# Shaping a nanobody against a mycobacterial anti-sigma factor antagonist

The target is an anti-sigma factor antagonist from Mycobacteriaceae, possibly a single domain of the full protein. Its binding site spans helices and adjoining loops, mixing hydrophobic side chains with polar and charged ones.

Target sequence: MNLILDLDATARSATLRIDGDLDFATTRELTATVTELLRDQPALRHLHLDFADLTFCDSVGLSGLLLVRRRTARVGIQLHLANRPGHLERILDVTGILEHLTSRPEVTTRRGPGQADEGTG

The binder is a 119-residue nanobody, which starts as: QVKLQESGGGLVQPGGSLRLSCASSVPSFNILAMGWYRQAPGKQRELVAGIDRGDLIQYADSVKGRFTISRDDAKNTVFLQMNSLTTEDTAVYYCNALTLIDGEHNLYWGQGTQVTVSS

Folding the sequences together gives this model.
Amino acid sequence: MNLILDLDATARSATLRIDGDLDFATTRELTATVTELLRDQPALRHLHLDFADLTFCDSVGLSGLLLVRRRTARVGIQLHLANRPGHLERILDVTGILEHLTSRPEVTTRRGPGQADEGTG
Amino acid sequence: QVKLQESGGGLVQPGGSLRLSCASSVPSFNILAMGWYRQAPGKQRELVAGIDRGDLIQYADSVKGRFTISRDDAKNTVFLQMNSLTTEDTAVYYCNALTLIDGEHNLYWGQGTQVTVSS
């Protein structure tokens, strides 16, 4: 699997193109790359995963996409799944995962006693 | 806790057959996808077969036509029928399940069952 990163700092956007299989052997590379990206680019607001060259995705690959979703949502980053081939589209549809992966991040801020209302953020 | 239990492994001669089972401790409606993986000594774990809740099935090229994945929702169990076995099929076979429970997605693995193909 090859991962090709393109950054657009003006748009606060990154595109990560996935070339090859997303499976047991390769999923950790994807999730590690995203973790490093989020650390290195704290101003990022959009992450696009480009699947135009994706050849295969199994349940381990899906679990990796779900982990990416969890990590981007924690920091308020919108995840986009672009150029999905038919085999990925089908799996995401029948498992019901697509809407979850692309939903707006829900940043829930827990506030302790004595904190001011929404305006102190 | 989700628990997956594999069974059906063992010693078999080349050309023989085995049927693996993976029983889930949670109902099938909580399971989005299940798969069989294998790991031979010194090799990475690899997909053998997968099935999702819409009955979309995946097979590794090396097992197509010889192995059949299926499920029984009433028993919360997935099966792997392995025919025409060769020594290259010798491995520990693991089942996994991608689940959705109370809004949380998780991937669970069984502990594995040994399959040995030897004359």

Numbering runs sequentially along each chain, with no antibody scheme applied. Every structure and binding effect here is inferred by computation, not measured. Each mutant is compared with its parent, the best design so far.

## 1. H to P at position 105

Binder H105, in CDR3, touches target L66 and H100, and its backbone hydrogen-bonds to target R70. With proline here, would the complex be more or less stable?

More stable, by prediction, so this mutant becomes the parent. P105 keeps only the L66 contact. Binder D52, L56 and L100 gain contacts with target T95, V94 and L66 respectively, while binder L32 leaves T95. Proline may stiffen the loop in a shape that seats the nanobody better.

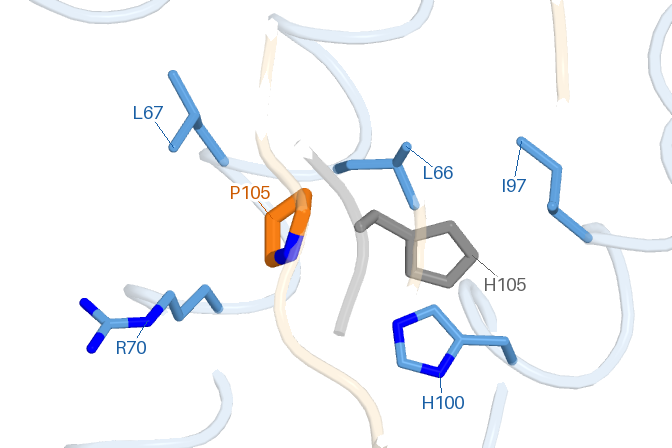
H to P at position 105, with the old side chain gray, the new one orange, and target residues including L66, R70 and H100 blue. Dashes in these pictures mark polar contacts in a single prediction; the text counts only contacts that most of the models share.

## 2. A to L at position 33

Binder A33, in CDR1, just grazes target S59. Does leucine make a better, worse or equivalent binder?

A far worse one, the prediction says. L33 reaches target S59 and I91, but binder L32 shifts from target I97 to T95, and binder D52 and L100 lose target T95 and L66 respectively. The added bulk probably unseats its neighbors.

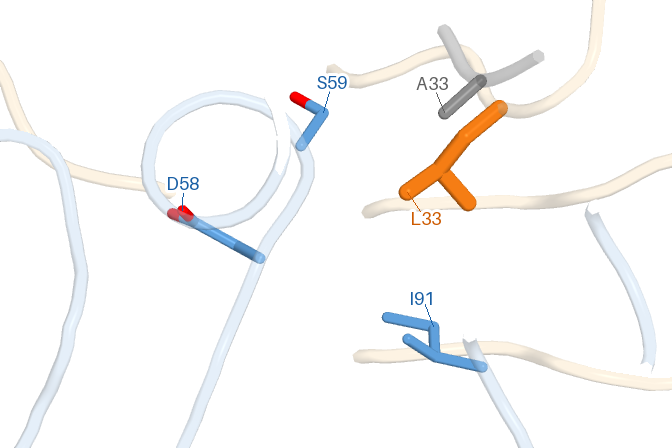
A to L at position 33, beside target D58, S59 and I91.

## 3. L to F at position 32

Binder L32, in CDR1, rests against target I97. Is there any binding penalty for phenylalanine?

Yes, a large predicted one. F32 touches both target T95 and I97, so the contacts don't explain the drop. A rigid ring may simply fit less comfortably than leucine.

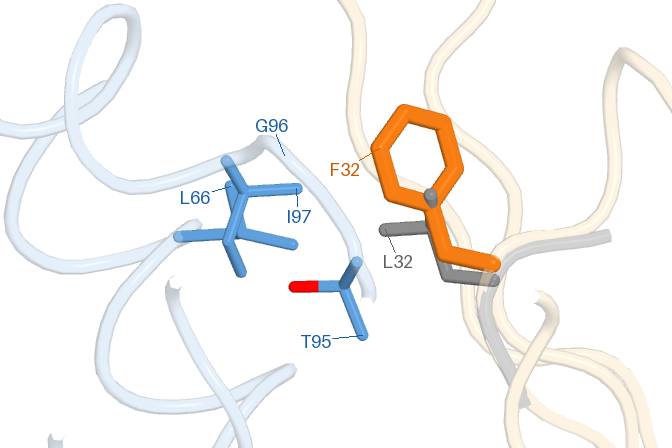
L to F at position 32, near target T95, G96 and I97.

## 4. L to D at position 32

If aspartate replaced binder L32 against target I97, would the complex gain or lose stability?

It is predicted to lose a great deal. The mutant cannot be placed reliably on the target, so its contacts are unknown. Burying a charge beside isoleucine is a likely cost.

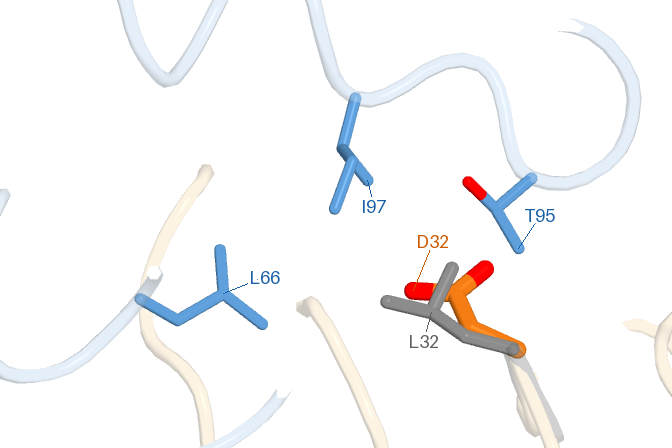
L to D at position 32, overlaid on the parent's pose near target L66, T95 and I97.

## 5. L to M at position 98

Binder L98, in CDR3, nestles against helical target residues L62, S63 and L66. Is a binder with methionine better, worse or equivalent?

Far worse, as modelled. M98 meets the same residues, but the hydrogen bond from binder N96 to target S59 disappears. The longer, floppier chain may disturb a snug fit.

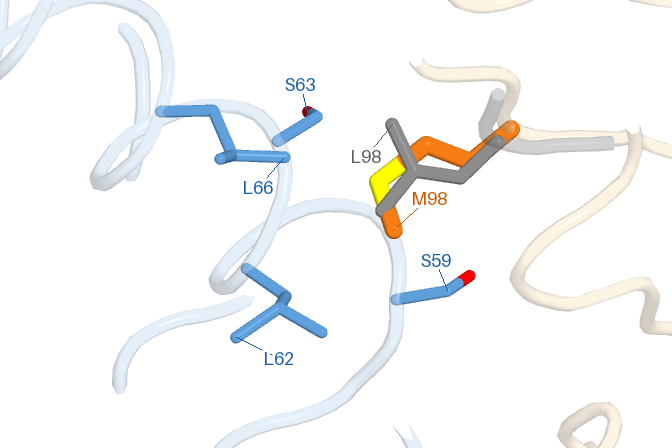
L to M at position 98, with target S59, L62, S63 and L66.

## 6. L to I at position 100

Binder L100, in CDR3, leans on target L66 and H100. Does its isomer, isoleucine, carry a binding penalty?

Yes, the computed penalty is large. I100 makes no lasting contact, and binder L32, D52 and E104 lose their packing against target I97, T95 and R70 respectively. Branching next to the backbone probably puts the bulk out of the target's reach.

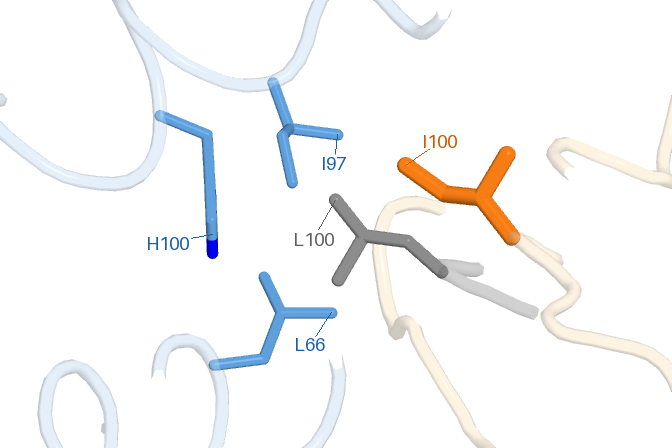
L to I at position 100, near target L66, I97 and H100.

## 7. N to G at position 96

Binder N96, in CDR3, hydrogen-bonds to target S59. Would glycine leave the complex more or less stable?

Far less stable, by prediction, and no trustworthy binding arrangement emerges. Glycine removes the bonding side chain and loosens the backbone, and either could be responsible.

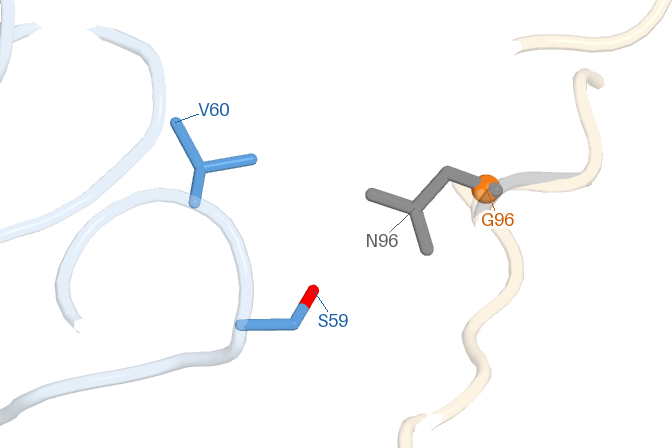
N to G at position 96, overlaid on the parent's pose beside target S59 and V60.

## 8. L to D at position 100

Aspartate puts a charge where binder L100 meets target L66 and H100. Is the binder better, worse or equivalent?

It is expected to be far worse. D100 has no steady partner on the target, and binder L32 and E104 stop packing against target I97 and R70 respectively. A short, charged side chain likely prefers water to this patch.

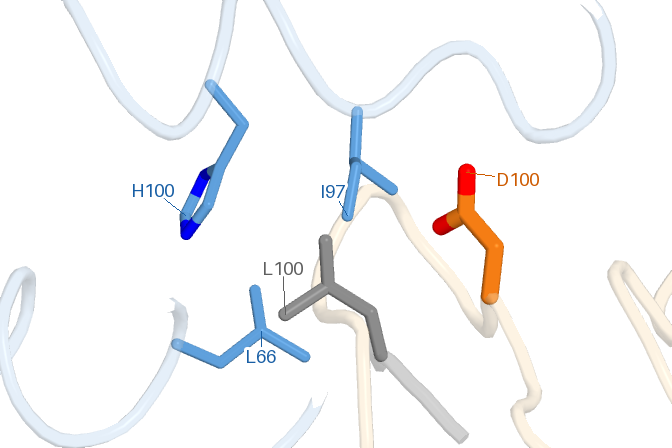
L to D at position 100, with target L66, I97 and H100.

## 9. L to V at position 100

Valine is hydrophobic like binder L100, but smaller. Is there a binding penalty for placing it by target L66 and H100?

Yes, a heavy one is predicted. V100 holds neither residue, and no other contacts change. This suggests the position needs reach as well as hydrophobicity.

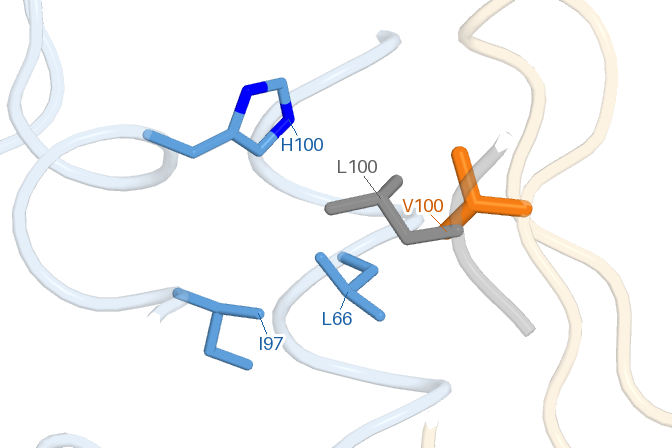
L to V at position 100, alongside target L66, I97 and H100.

## 10. L to Y at position 100

If tyrosine took over from binder L100 at target L66 and H100, would the complex be more or less stable?

Much less stable, as computed. Y100 touches and hydrogen-bonds to target H100 but misses L66, and binder E104 no longer packs against target R70. The new bond apparently cannot repay the lost packing.

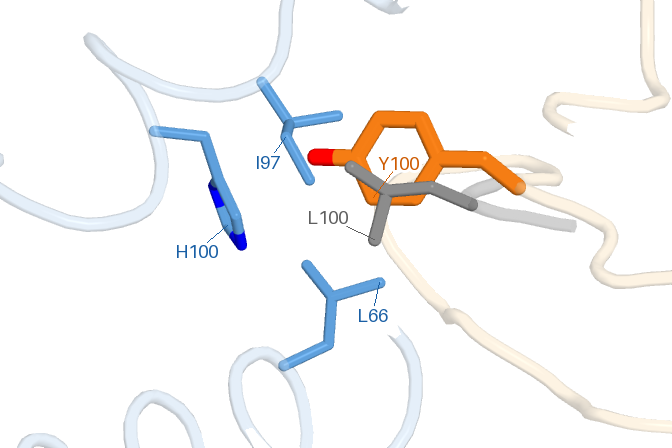
L to Y at position 100, near target L66, I97 and H100.

## 11. L to W at position 56

Binder L56, in CDR2, lies against target R90, I91 and V94. Does tryptophan give a better, worse or equivalent binder?

A far worse one, by prediction. W56 keeps the same partners, and binder L47 adds a contact with target D58. The contacts leave the result unexplained, though the double ring may be too bulky.

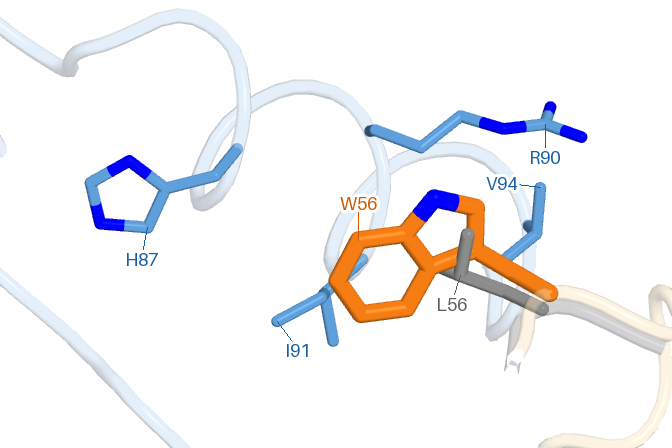
L to W at position 56, with target H87, R90, I91 and V94.

## 12. D to F at position 52

Binder D52, in CDR2, touches target V94 and T95. Is there any binding penalty for phenylalanine?

None; it's a predicted bonus, and this mutant becomes the parent. F52 trades those partners for target D58, S59, L62 and I91, while binder L32 gains target T95 and binder Q58 gains target D58. The ring probably fills a partly hydrophobic hollow that aspartate, wanting water and repelled by target D58, cannot use.

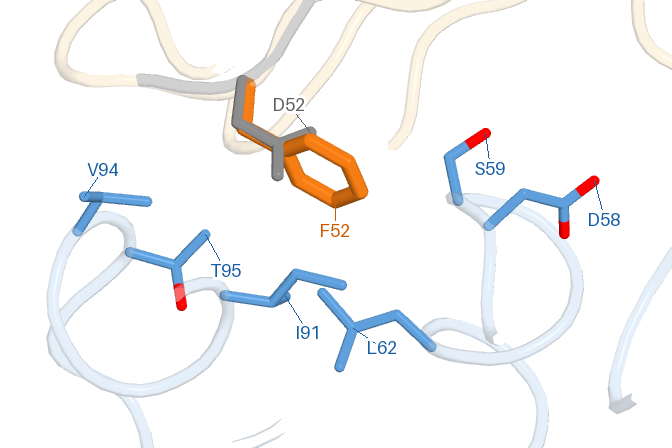
D to F at position 52, among target D58, S59, L62, I91, V94 and T95.

## 13. P to F at position 105

Binder P105 sits against target L66. Would phenylalanine make the complex more or less stable?

About equally stable in the model, so proline stays. F105 covers target L66, I97 and H100, but binder L32 loses target T95 and I97, and binder F52 loses target L62. The gains and losses seem to cancel.

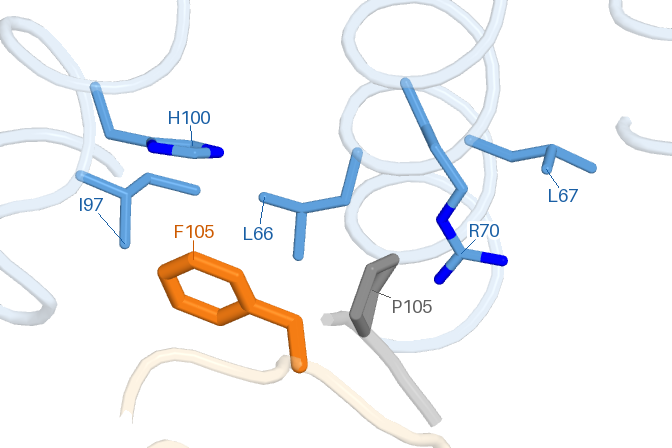
P to F at position 105, near target L66, I97 and H100.

## 14. L to W at position 100

Binder L100 still spans target L66 and H100. With tryptophan, is the binder better, worse or equivalent?

Roughly equivalent, by prediction, and leucine stays. W100 keeps both partners, which the other replacements here do not, and that may explain the tolerance, although the parent now differs too.

At target R70, binder P105 gains a backbone hydrogen bond and binder E104 loses its packing. Binder F52 leaves target L62, and binder R53 loses its hydrogen bond to the backbone of target T95.

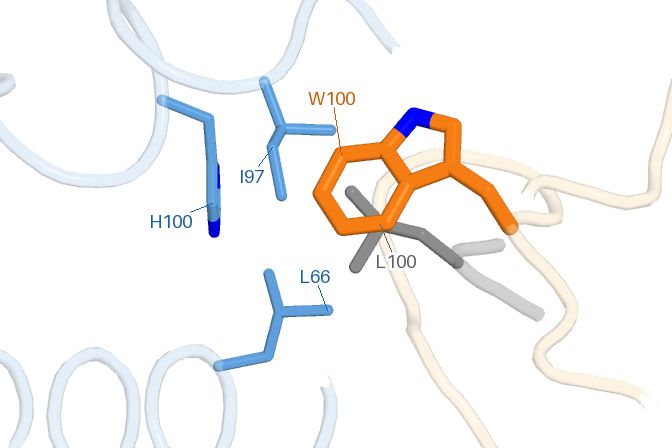
L to W at position 100, beside target L66, I97 and H100.

## 15. L to W at position 98

Binder L98 contacts target L62, S63 and L66. Does tryptophan bring a binding penalty?

Yes, a penalty is predicted. W98 adds target S59 and I97, but binder L32 loses I97, binder F52 loses target D58, and binder R53 loses its bond to target T95. As with methionine, departing from leucine's shape seems to disturb the neighbors.

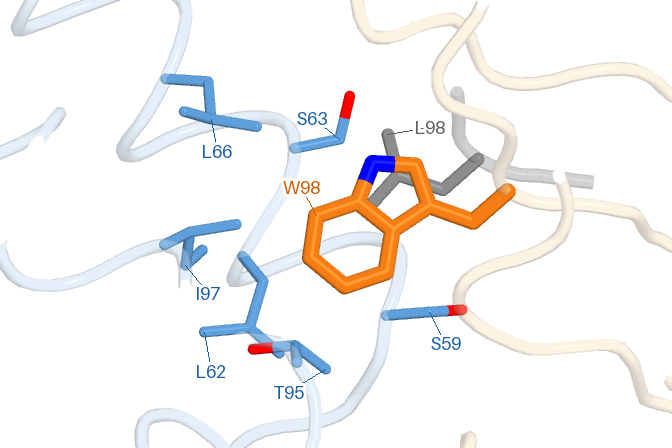
L to W at position 98, with target S59, L62, S63, L66 and I97.

## 16. E to D at position 104

Binder E104, in CDR3, lies along target R70 and forms a salt bridge with it. Would the shorter aspartate raise or lower the complex's stability?

Predicted stability is about the same, so glutamate stays. D104 keeps the salt bridge without the packing. Binder P105 gains target L67, while binder R53 loses its bond to target T95. Charge may matter more than length here.

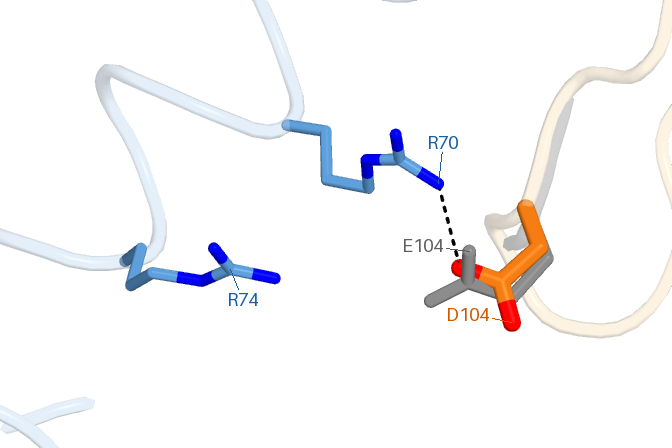
E to D at position 104, near target R70 and R74.

## 17. I to T at position 57

Binder I57, in CDR2, makes no consistent contact with the target. Does threonine yield a better, worse or equivalent binder?

About equivalent, as computed, and the change is not kept. T57 also stays clear of the target, which likely explains the indifference.

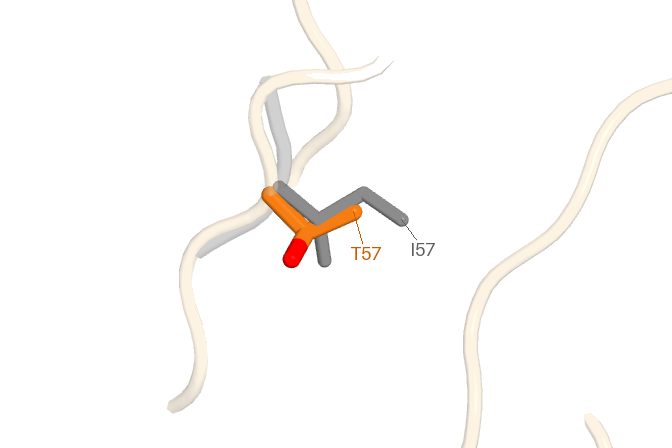
I to T at position 57, with no target residue close enough to draw.

## 18. L to F at position 56

Binder L56 still touches target R90, I91 and V94. Is there a binding penalty for phenylalanine?

None is predicted, and no bonus either, so leucine stays. The ring keeps the same partners, though binder F52 loses target L62 and binder R53 loses its bond to target T95. A single ring may fit where tryptophan does not, but those mutants have different parents.

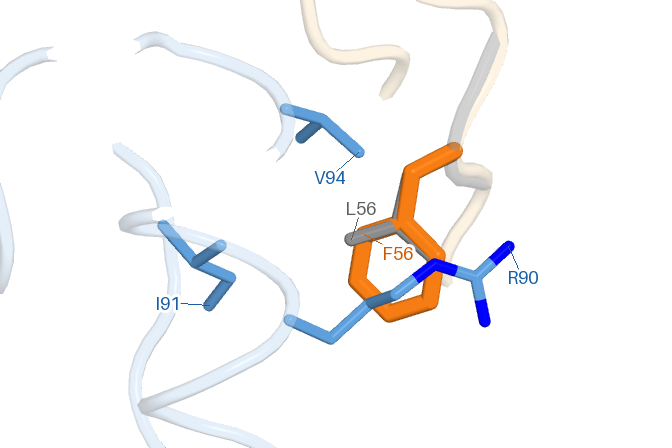
L to F at position 56, beside target R90, I91 and V94.

## What this target wants

The best design carries H to P at position 105 and D to F at position 52, and is predicted to bind far better than the start.

Its sequence is: QVKLQESGGGLVQPGGSLRLSCASSVPSFNILAMGWYRQAPGKQRELVAGIFRGDLIQYADSVKGRFTISRDDAKNTVFLQMNSLTTEDTAVYYCNALTLIDGEPNLYWGQGTQVTVSS

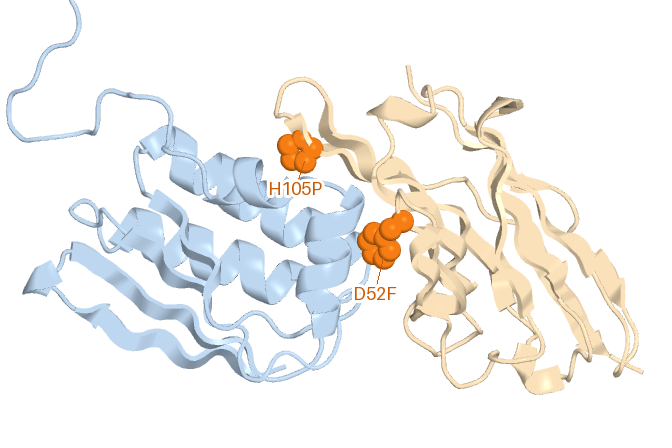
The whole final complex, with the target pale blue, the binder pale orange and the changed side chains as orange spheres.

The predictions favor well-fitted hydrophobic side chains against the target's helices. On the binder, that means phenylalanine at 52, reaching target L62 and I91, leucine at 98 against target L62, S63 and L66, and leucine at 32 against target T95 and I97. Binder position 100 does best when it touches both target L66 and H100, as leucine and tryptophan do. Leucine or phenylalanine suits binder position 56, and proline or phenylalanine suits 105.

The favored design also keeps its polar links: binder N96 to target S59, and an acidic side chain at binder position 104 to target R70. Binder framework residues Y37, R45, L47 and W109 cover target F24, F56, D58, S59 and V60, though no mutant tests them.

The predictions argue against aspartate at binder positions 32 and 100, valine, isoleucine or tyrosine at 100, glycine at 96 and methionine at 98. They also disfavor extra bulk at 32 and 33, and tryptophan at 56 and 98. A side chain that touches more of the target can still be a poor trade if it dislodges its neighbors.